Reading the surface of TsaE through a two-helix binder

The surface in question belongs to TsaE, the tRNA threonylcarbamoyladenosine biosynthesis protein from Pseudomonadota. The part a small binder covers here is mostly a proline-rich loop, bordered by a helix carrying both acidic and basic side chains and by strands that offer a tyrosine and more acids. It is a surface of mixed character: greasy in the middle, charged around the edges.

The target chain: MPIEHQTLADEAATLALGASLAARLTGGGCVYLEGDLGAGKTTLVRGILRAMGHEGAVKSPTYTIVEPYELGDVHIYHFDLYRLADPEELELIGVRDYFGSGDLCLLEWPERGAGVAPPPDLIITLAVDGHGRKATLDWVGD

The binder is a 67-residue minibinder, and its starting sequence is: HKYTKAELKDIYWDAIVFESKLNGILFTNEEQRELARIYHKSVKEANSPEEWLKKLREFIEEVKASR

The two are predicted to dock like this:
């Protein structure tokens, strides 16, 4: 599958992109979320989680590293690796426990986990583009 | 023996973690993308773990040569 590009005019567009991805992600997998602070990564995660039935707040787990969500039979783990001092810290929190059949992992700042983070099925890159954002979606292996 | 996709993912991940710890390699985002492509190609082509481990090792040697 070729790399997909999308212009996101506002926060609602970022949420809608997340919602549009949810159906393809219900089978589980690993999503890398790349982009600078403020590029909309957590907003995109919120859009995915809302579309899968989450009704509460969605904040990046910057200090706790991982936030679990149990939505029906689907287990979703939202990671923020920004403050990770050493990729081996992922081993200490038992990152492998989050990779069962059907589990979905959403990793913000995946480069901080290089060498330990699981291989991605989807890489999403968000960048500021004027008053909005640009998204690049790379379905690895498609 | 026929491996599930989940089993191949674990085997792939163990190999990458082992090389990172043994050789001190910190993979860039682009290198991680290529590692993931090797994994997914192996799954798609129904390759045995031995075949994709060979491809993985070849790529890791290329990375080491670039450091």
């Amino acid at each position: 599958m070729p790399i997909e590009h999308q212009t996101l005019a506002d926060e609602a567009a970022t949420l809608a992109l997340g919602a549009s991805l949810a159906a393809r992600l219900t089978g589980g997998g690993c999503v890398y979320l790349e982009g600078d602070l403020g590029a909309g990564k957590t907003t995109l995660v919120r859009g995915i989680l809302r579309a899968m039935g989450h009704e509460g707040a969605v904040k990046s787990p910057t200090y706790t590293i991982v936030e679990p969500y149990e939505l029906g039979d689907v287990h979703i783990y939202h990671f923020d690796l920004y403050r990770l001092a050493d990729p081996e810290e992922l081993e200490l929190i038992g990152v492998r426990d989050y990779f069962g059949s059907g589990d979905l992992c959403l990793l913000e700042w995946p480069e901080r986990g290089a060498g330990v983070a699981p291989p991605p099925d989807l890489i999403i890159t968000l960048a500021v583009d004027g008053h909005g954002r640009k998204a690049t979606l790379d379905w690895v292996g498609d | 023996h026929k491996y599930t996709k989940a089993e191949l993912k674990d085997i792939y991940w163990d190999a990458i973690v082992f090389e990172s710890k043994l050789n001190g390699i910190l993979f860039t985002n682009e290198e991680q993308r290529e590692l993931a492509r090797i994994y997914h190609k192996s799954v798609k082509e129904a390759n045995s773990p031995e075949e994709w481990l060979k491809k993985l090792r070849e790529f890791i040697e290329e990375v080491k040569a670039s450091r």

Every structure here is modelled, and every verdict comes from computed interface predictions; nobody has measured these affinities.

In the starting design, two binder helices do most of the work. On helix 1, W13 lies over target residues V95, R96, F99, V116 and P118 and hydrogen-bonds to the backbone of V116, while D14 forms a salt bridge with R96. On helix 2, R33 pairs with E34, R37 pairs with D138, and H40 reaches P120 and D121. This design is the first "current lead". Each variant below is compared with whichever design holds that title at the time.

1. Q: Binder residue A36 sits on helix 2, facing target P120. Does A36→G reduce the binder's affinity for the target?
A: Yes, it is predicted to reduce it, and the current lead stays. In the lead, A36's small methyl group touches P120. Glycine has no side chain to offer there, and the model no longer settles on a trustworthy pose, so the new contacts can't be read. A likely reason is that glycine loosens a helix that alanine supports.

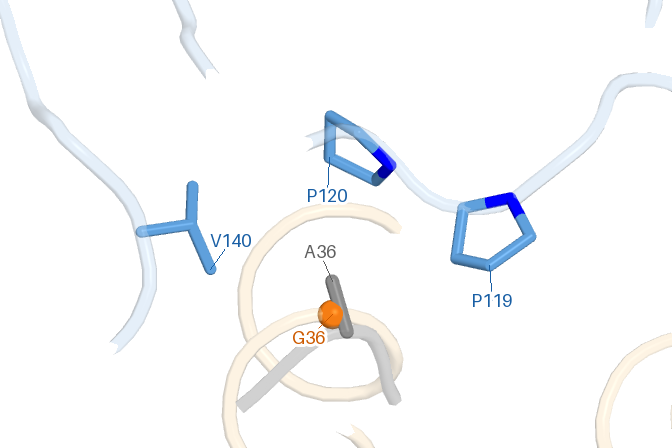
Close-up of A36→G near target residues P119, P120 and V140, with the old side chain in gray, the new one in orange and the target in blue. In every panel, a dashed line is a polar contact in that particular model; the description keeps to bonds found in a majority of the models.

2. Q: Q32, also on helix 2, hydrogen-bonds to target Y32 and touches A114. Would ordering Q32→V give me a better binder than I have now?
A: No, an equivalent binder is predicted, so the lead is unchanged. V32 gives up the hydrogen bond and A114 but rests against Y32. Elsewhere, K9 gains P119 and W13 loses V95. Perhaps nonpolar contact with the tyrosine ring makes up for the lost polar one.

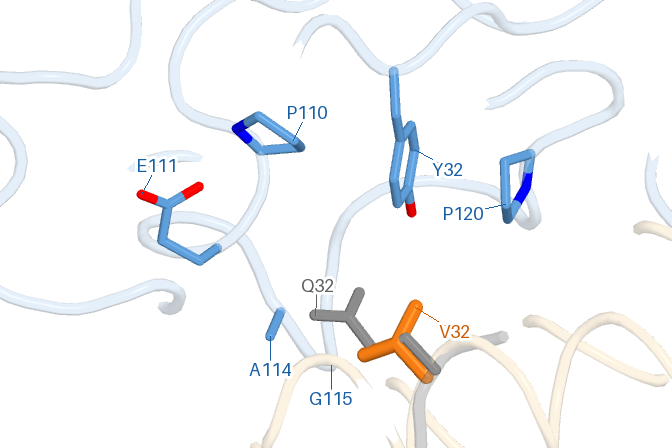
Close-up of Q32→V with target residues Y32, P110, E111, A114, G115 and P120.

3. Q: K44, further along helix 2, hydrogen-bonds to the backbone of target G141. Gain, loss or no change from K44→R?
A: No change is predicted, and the lead stays. R44 keeps the positive charge but only grazes G141, without the hydrogen bond, while K9 picks up contact with P119. The inference is that this one hydrogen bond counts for little in this design.

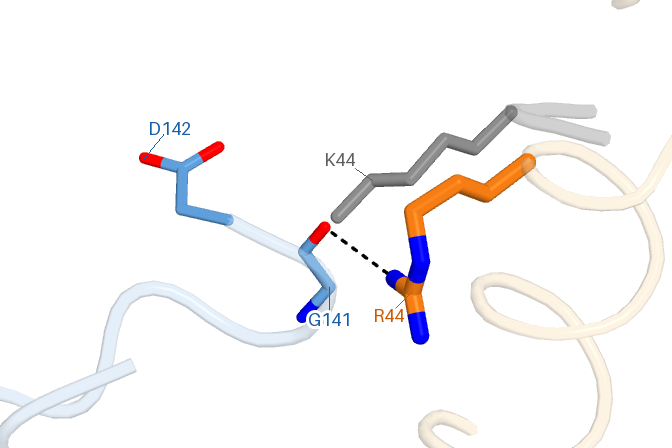
Close-up of K44→R beside target residues G141 and D142.

4. Q: R33 on helix 2 forms a salt bridge with target E34 and lies against I123. Is binding gained or reduced with R33→A?
A: Neither; predicted binding is unchanged, and the lead stays. A33 loses the salt bridge and scarcely reaches I123. However, N29 now hydrogen-bonds to E34, W13 touches A117 and R37 touches V140, though H40 lets go of D121. N29's new bond to the same acid may be part of the compensation.

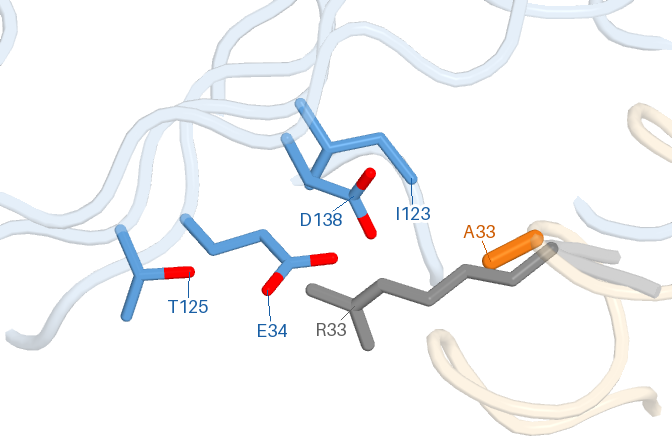
Close-up of R33→A with target residues E34, I123, T125 and D138.

5. Q: W13 is the broad aromatic residue of helix 1, spread over V95, R96, F99, V116 and P118. Does W13→M reduce the binder's affinity for the target?
A: No, it is predicted to leave it as is, so W13 remains in the lead. M13 touches only F99 and P118 and loses the hydrogen bond to the backbone of V116; K9 gains P119. These contacts don't explain why so much can be lost at no predicted cost.

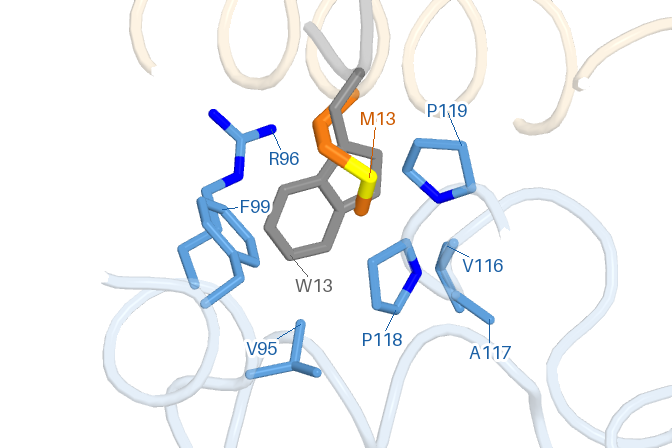
Close-up of W13→M with target residues V95, R96, F99, V116, A117, P118 and P119.

6. Q: F27 lies in the loop between the binder's helices, against target G115. Would ordering F27→K give me a better binder than I have now?
A: Yes, a far better binder is predicted, and K27 is carried forward in a new lead. K27 comes only lightly near E111 and A114. Around it, L26 gains A114, and W13 gains A117 and P119 while losing V95 and V116; Y12 loses P119. One plausible reason is that a positive charge suits the neighborhood of acidic E111 better than a greasy ring does.

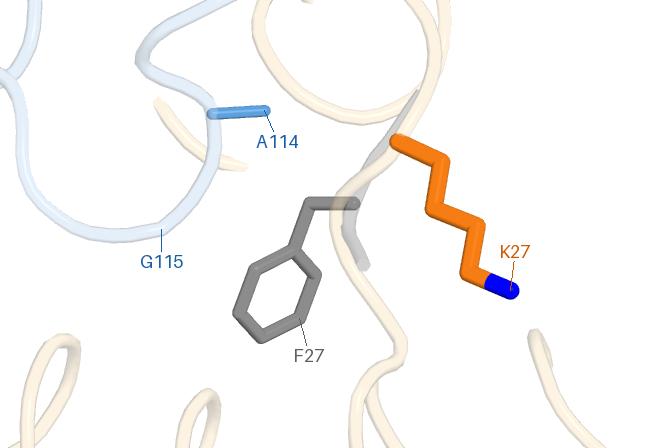
Close-up of F27→K with target residues A114 and G115.

7. Q: In this lead, N29 of helix 2 touches target E34 and E111 and hydrogen-bonds to E111. Gain, loss or no change from N29→P?
A: A large loss is predicted, and the lead stays. No dependable pose emerges, so there are no new contacts to compare. Proline's side chain cannot form the hydrogen bond that asparagine makes to E111, which probably contributes.

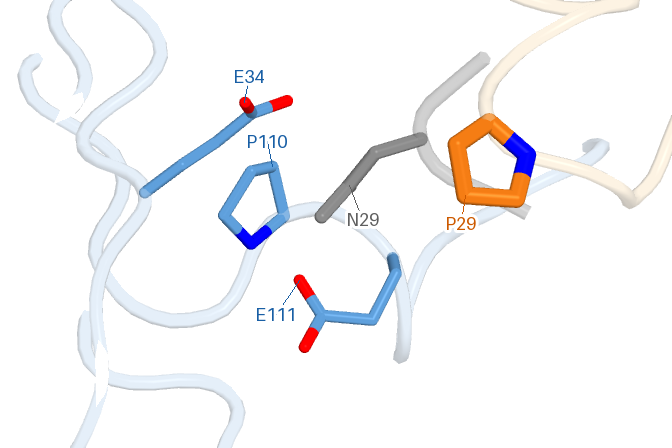
Close-up of N29→P with target residues E34, P110 and E111.

8. Q: D14 on helix 1 forms a salt bridge with target R96. Is binding gained or reduced with D14→E?
A: Reduced, by a wide margin in the prediction, so D14 stays in the lead. The negative charge is the same, but glutamate is longer, and the model finds no pose it can stand behind. The inference is that length matters here as well as charge.

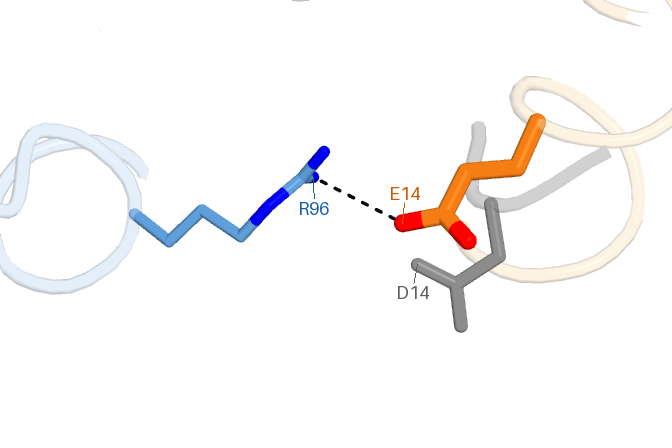
Close-up of D14→E with target residue R96.

9. Q: V17, one helical turn beyond W13, only brushes target E91, R96, G115 and V116. Does V17→R reduce the binder's affinity for the target?
A: No, it is predicted to raise it, and R17 joins the lead. R17 forms a salt bridge with E91 and lies against V116, though its charge also sits close to the like charge of R96. W13 regains V95, while K21 gives up its own salt bridge with E91. The likely benefit is a firm charge pairing where valine had little hold.

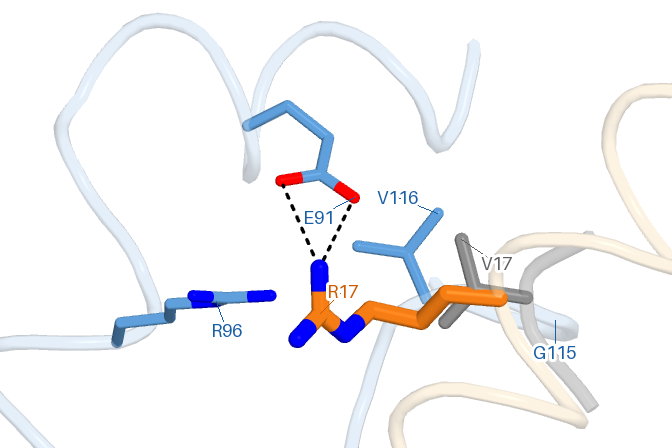
Close-up of V17→R with target residues E91, R96, G115 and V116.

10. Q: S20 on helix 1 rests against target G115. Would ordering S20→A give me a better binder than I have now?
A: No, a far worse binder is predicted, and the lead stays. The edit removes only a hydroxyl group, yet the modelled complex loses its reliable pose. S20 shows no hydrogen bond to the target, so the contacts don't explain the size of the drop.

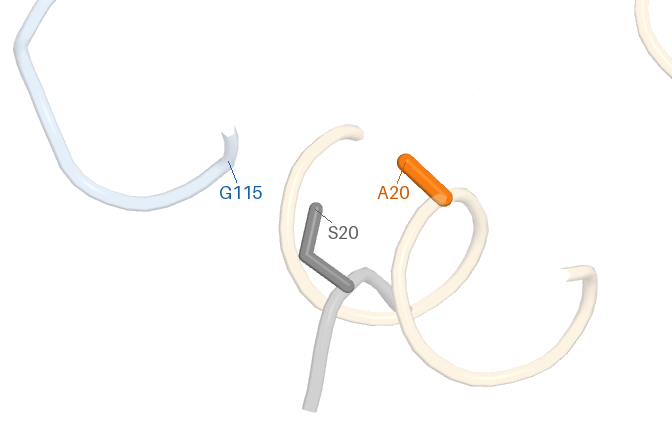
Close-up of S20→A with target residue G115.

11. Q: Y39 on helix 2 lies against target P119. Gain, loss or no change from Y39→F?
A: A large loss is predicted, and Y39 stays in the lead. Phenylalanine keeps the ring and drops the hydroxyl, but the model gives no pose worth reading. Y39's listed contact with P119 needs no hydroxyl, so the cause remains open.

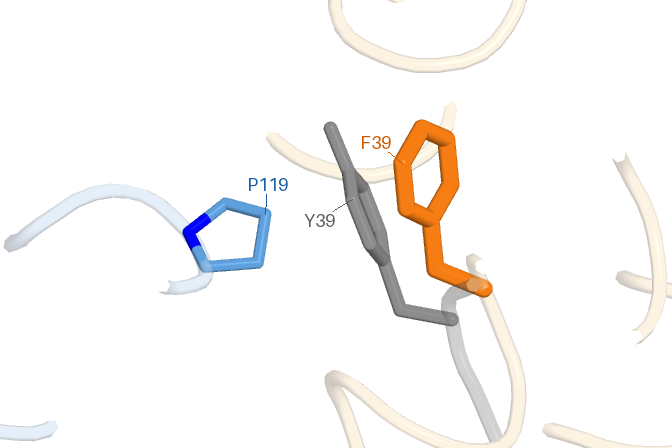
Close-up of Y39→F with target residue P119.

12. Q: W13 now covers V95, R96, F99, P118 and P119 and hydrogen-bonds to the backbone of V116. Is binding gained or reduced with W13→I?
A: Reduced, and the predicted drop is large; W13 stays. I13 touches R96, V116, A117 and P118, but loses V95, F99, P119 and the hydrogen bond. K9 and Y12 gain P119 and R17 pairs with E88, while I16 loses P119, R17 loses V116 and S20 loses G115. Isoleucine has neither an aromatic ring nor a polar group, which may matter in this lead, although methionine lacked both at no predicted cost in the starting design.

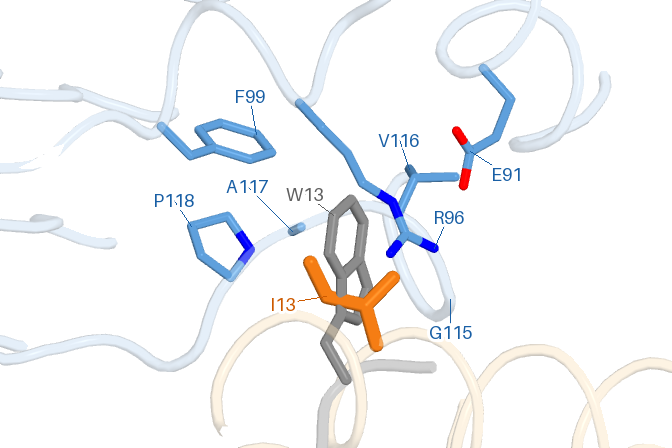
Close-up of W13→I, the old binder laid onto the new pose, with target residues E91, R96, F99, G115, V116, A117 and P118.

13. Q: Four edits arrive together: D10→Q and W13→Y on helix 1, L26→P in the loop, and Y39→F on helix 2. Does this set reduce the binder's affinity for the target?
A: No, it is predicted to raise it, and all four enter the new lead. Q10 touches R96, where D10 had no steady contact. Y13 keeps the hydrogen bond to the backbone of V116 and covers R96, F99, V116, A117, P118 and P119, giving up V95. P26 keeps G115 but not A114, and F39 touches F99 as well as P119. K9 gains F99; I16 loses P119. Y13 plausibly suits the site by being both aromatic and polar, but the gain can't be assigned to any single edit.

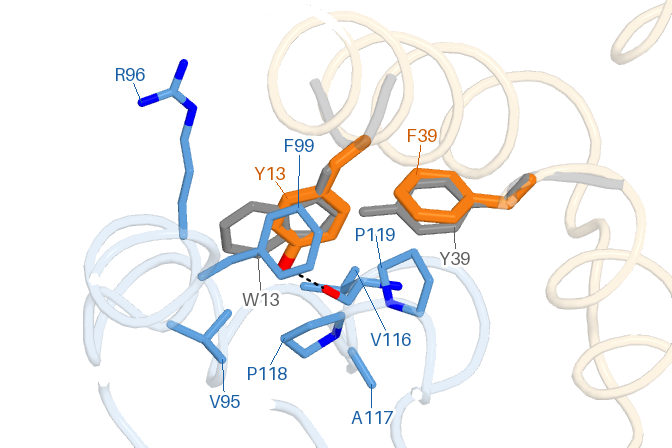
Close-up of W13→Y and Y39→F with target residues V95, R96, F99, V116, A117, P118 and P119.

14. Q: Another four come together: Y13→W and R17→V on helix 1, K27→F in the loop, and K44→A on helix 2. Would ordering this set give me a better binder than I have now?
A: No, a far worse binder is predicted, and the lead stays. W13 regains V95, loses V116 side contact and keeps the backbone hydrogen bond. V17 holds V116 but loses E91 and R96; F27 returns to G115; A44 loses K44's hydrogen bond to the backbone of D142. K21 gains E88, while K9 loses F99, P26 loses G115 and Q32 loses its bond to Y32. Losing the charge pairing with E91 probably hurts, but the edits can't be separated.

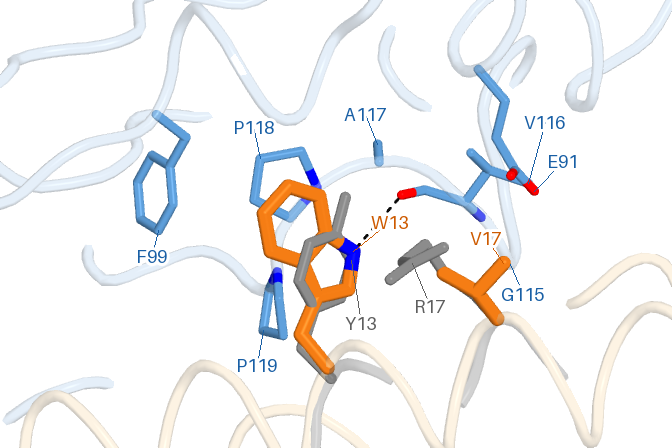
Close-up of Y13→W and R17→V with target residues E91, F99, G115, V116, A117, P118 and P119.

15. Q: S20 still rests against G115. Gain, loss or no change from S20→Y?
A: A large loss is predicted, and S20 stays. Y20 also touches G115, and K9 gains a salt bridge with D121, but Y13 loses A117 and P119 and R17 loses R96. The much bulkier side chain may disturb its neighbors on helix 1.

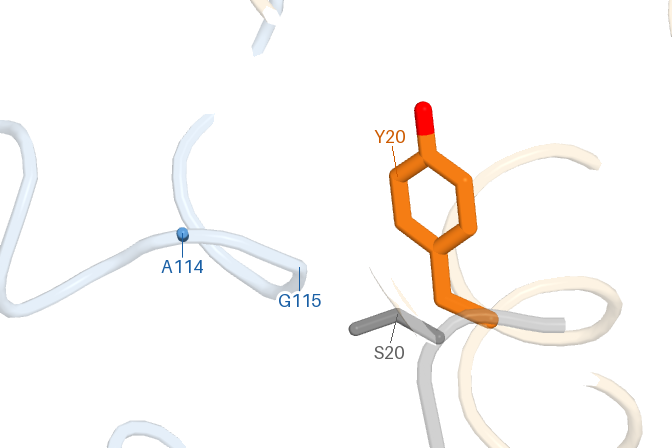
Close-up of S20→Y with target residues A114 and G115.

16. Q: F39 on helix 2 lies against target F99 and P119. Is binding gained or reduced with F39→M?
A: Reduced, again by a large predicted margin, so F39 stays. M39 keeps P119 but loses F99; I16 loses G115, and K44 loses its hydrogen bond to the backbone of D142. An aromatic ring probably suits F99 better than methionine's flexible chain.

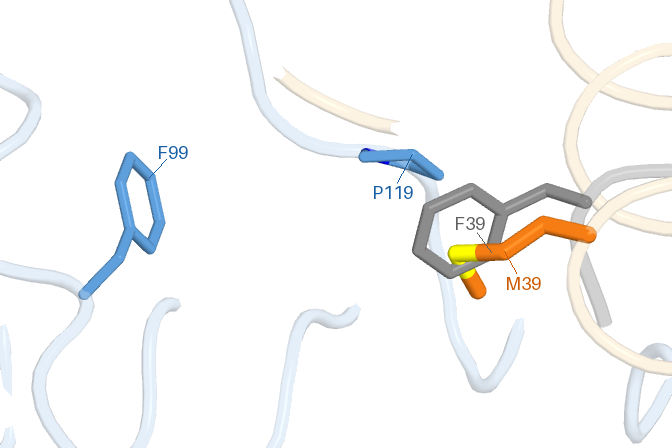
Close-up of F39→M with target residues F99 and P119.

The best design overall is therefore the lead formed by the D10→Q, W13→Y, L26→P and Y39→F set, on top of F27→K and V17→R. It is predicted to be far better than the starting design: HKYTKAELKQIYYDAIRFESKLNGIPKTNEEQRELARIFHKSVKEANSPEEWLKKLREFIEEVKASR

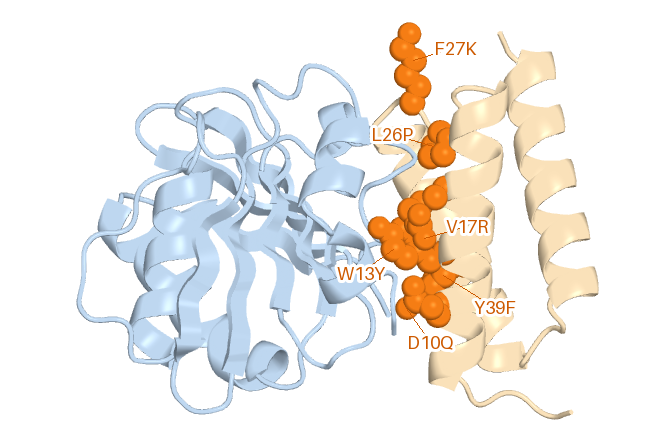
The whole final complex, with the target in pale blue, the binder in pale orange, and the side chains that differ from the start as orange spheres.

What does this target want from a binder? The predictions favor an aromatic side chain at position 13, over F99 and the loop from V116 to P119. Tyrosine, which also hydrogen-bonds to V116's backbone, sits there in the best design, but its advantage over tryptophan was never tested alone. Isoleucine is best avoided; methionine was neutral, though only in the starting design.

Around that center, charge should answer charge. Aspartate at 14 suits R96, and the longer glutamate is disfavored. Arginine at 17 suits E91, and lysine at 27, near E111, is strongly favored over phenylalanine. Asparagine at 29 also faces E111, and proline is a poor replacement.

Where the helices press close, small differences count. Position 20, against G115, favors serine over both alanine and tyrosine, and position 36, by P120, favors alanine over glycine. Position 39 depends on its surroundings: phenylalanine is disfavored when it replaces tyrosine alone, yet belongs to the best design, where methionine is much worse.

Some positions look more forgiving. In the starting design, Q32→V, K44→R and R33→A each leave the prediction about the same, so a visible hydrogen bond or salt bridge is not always one the binder depends on.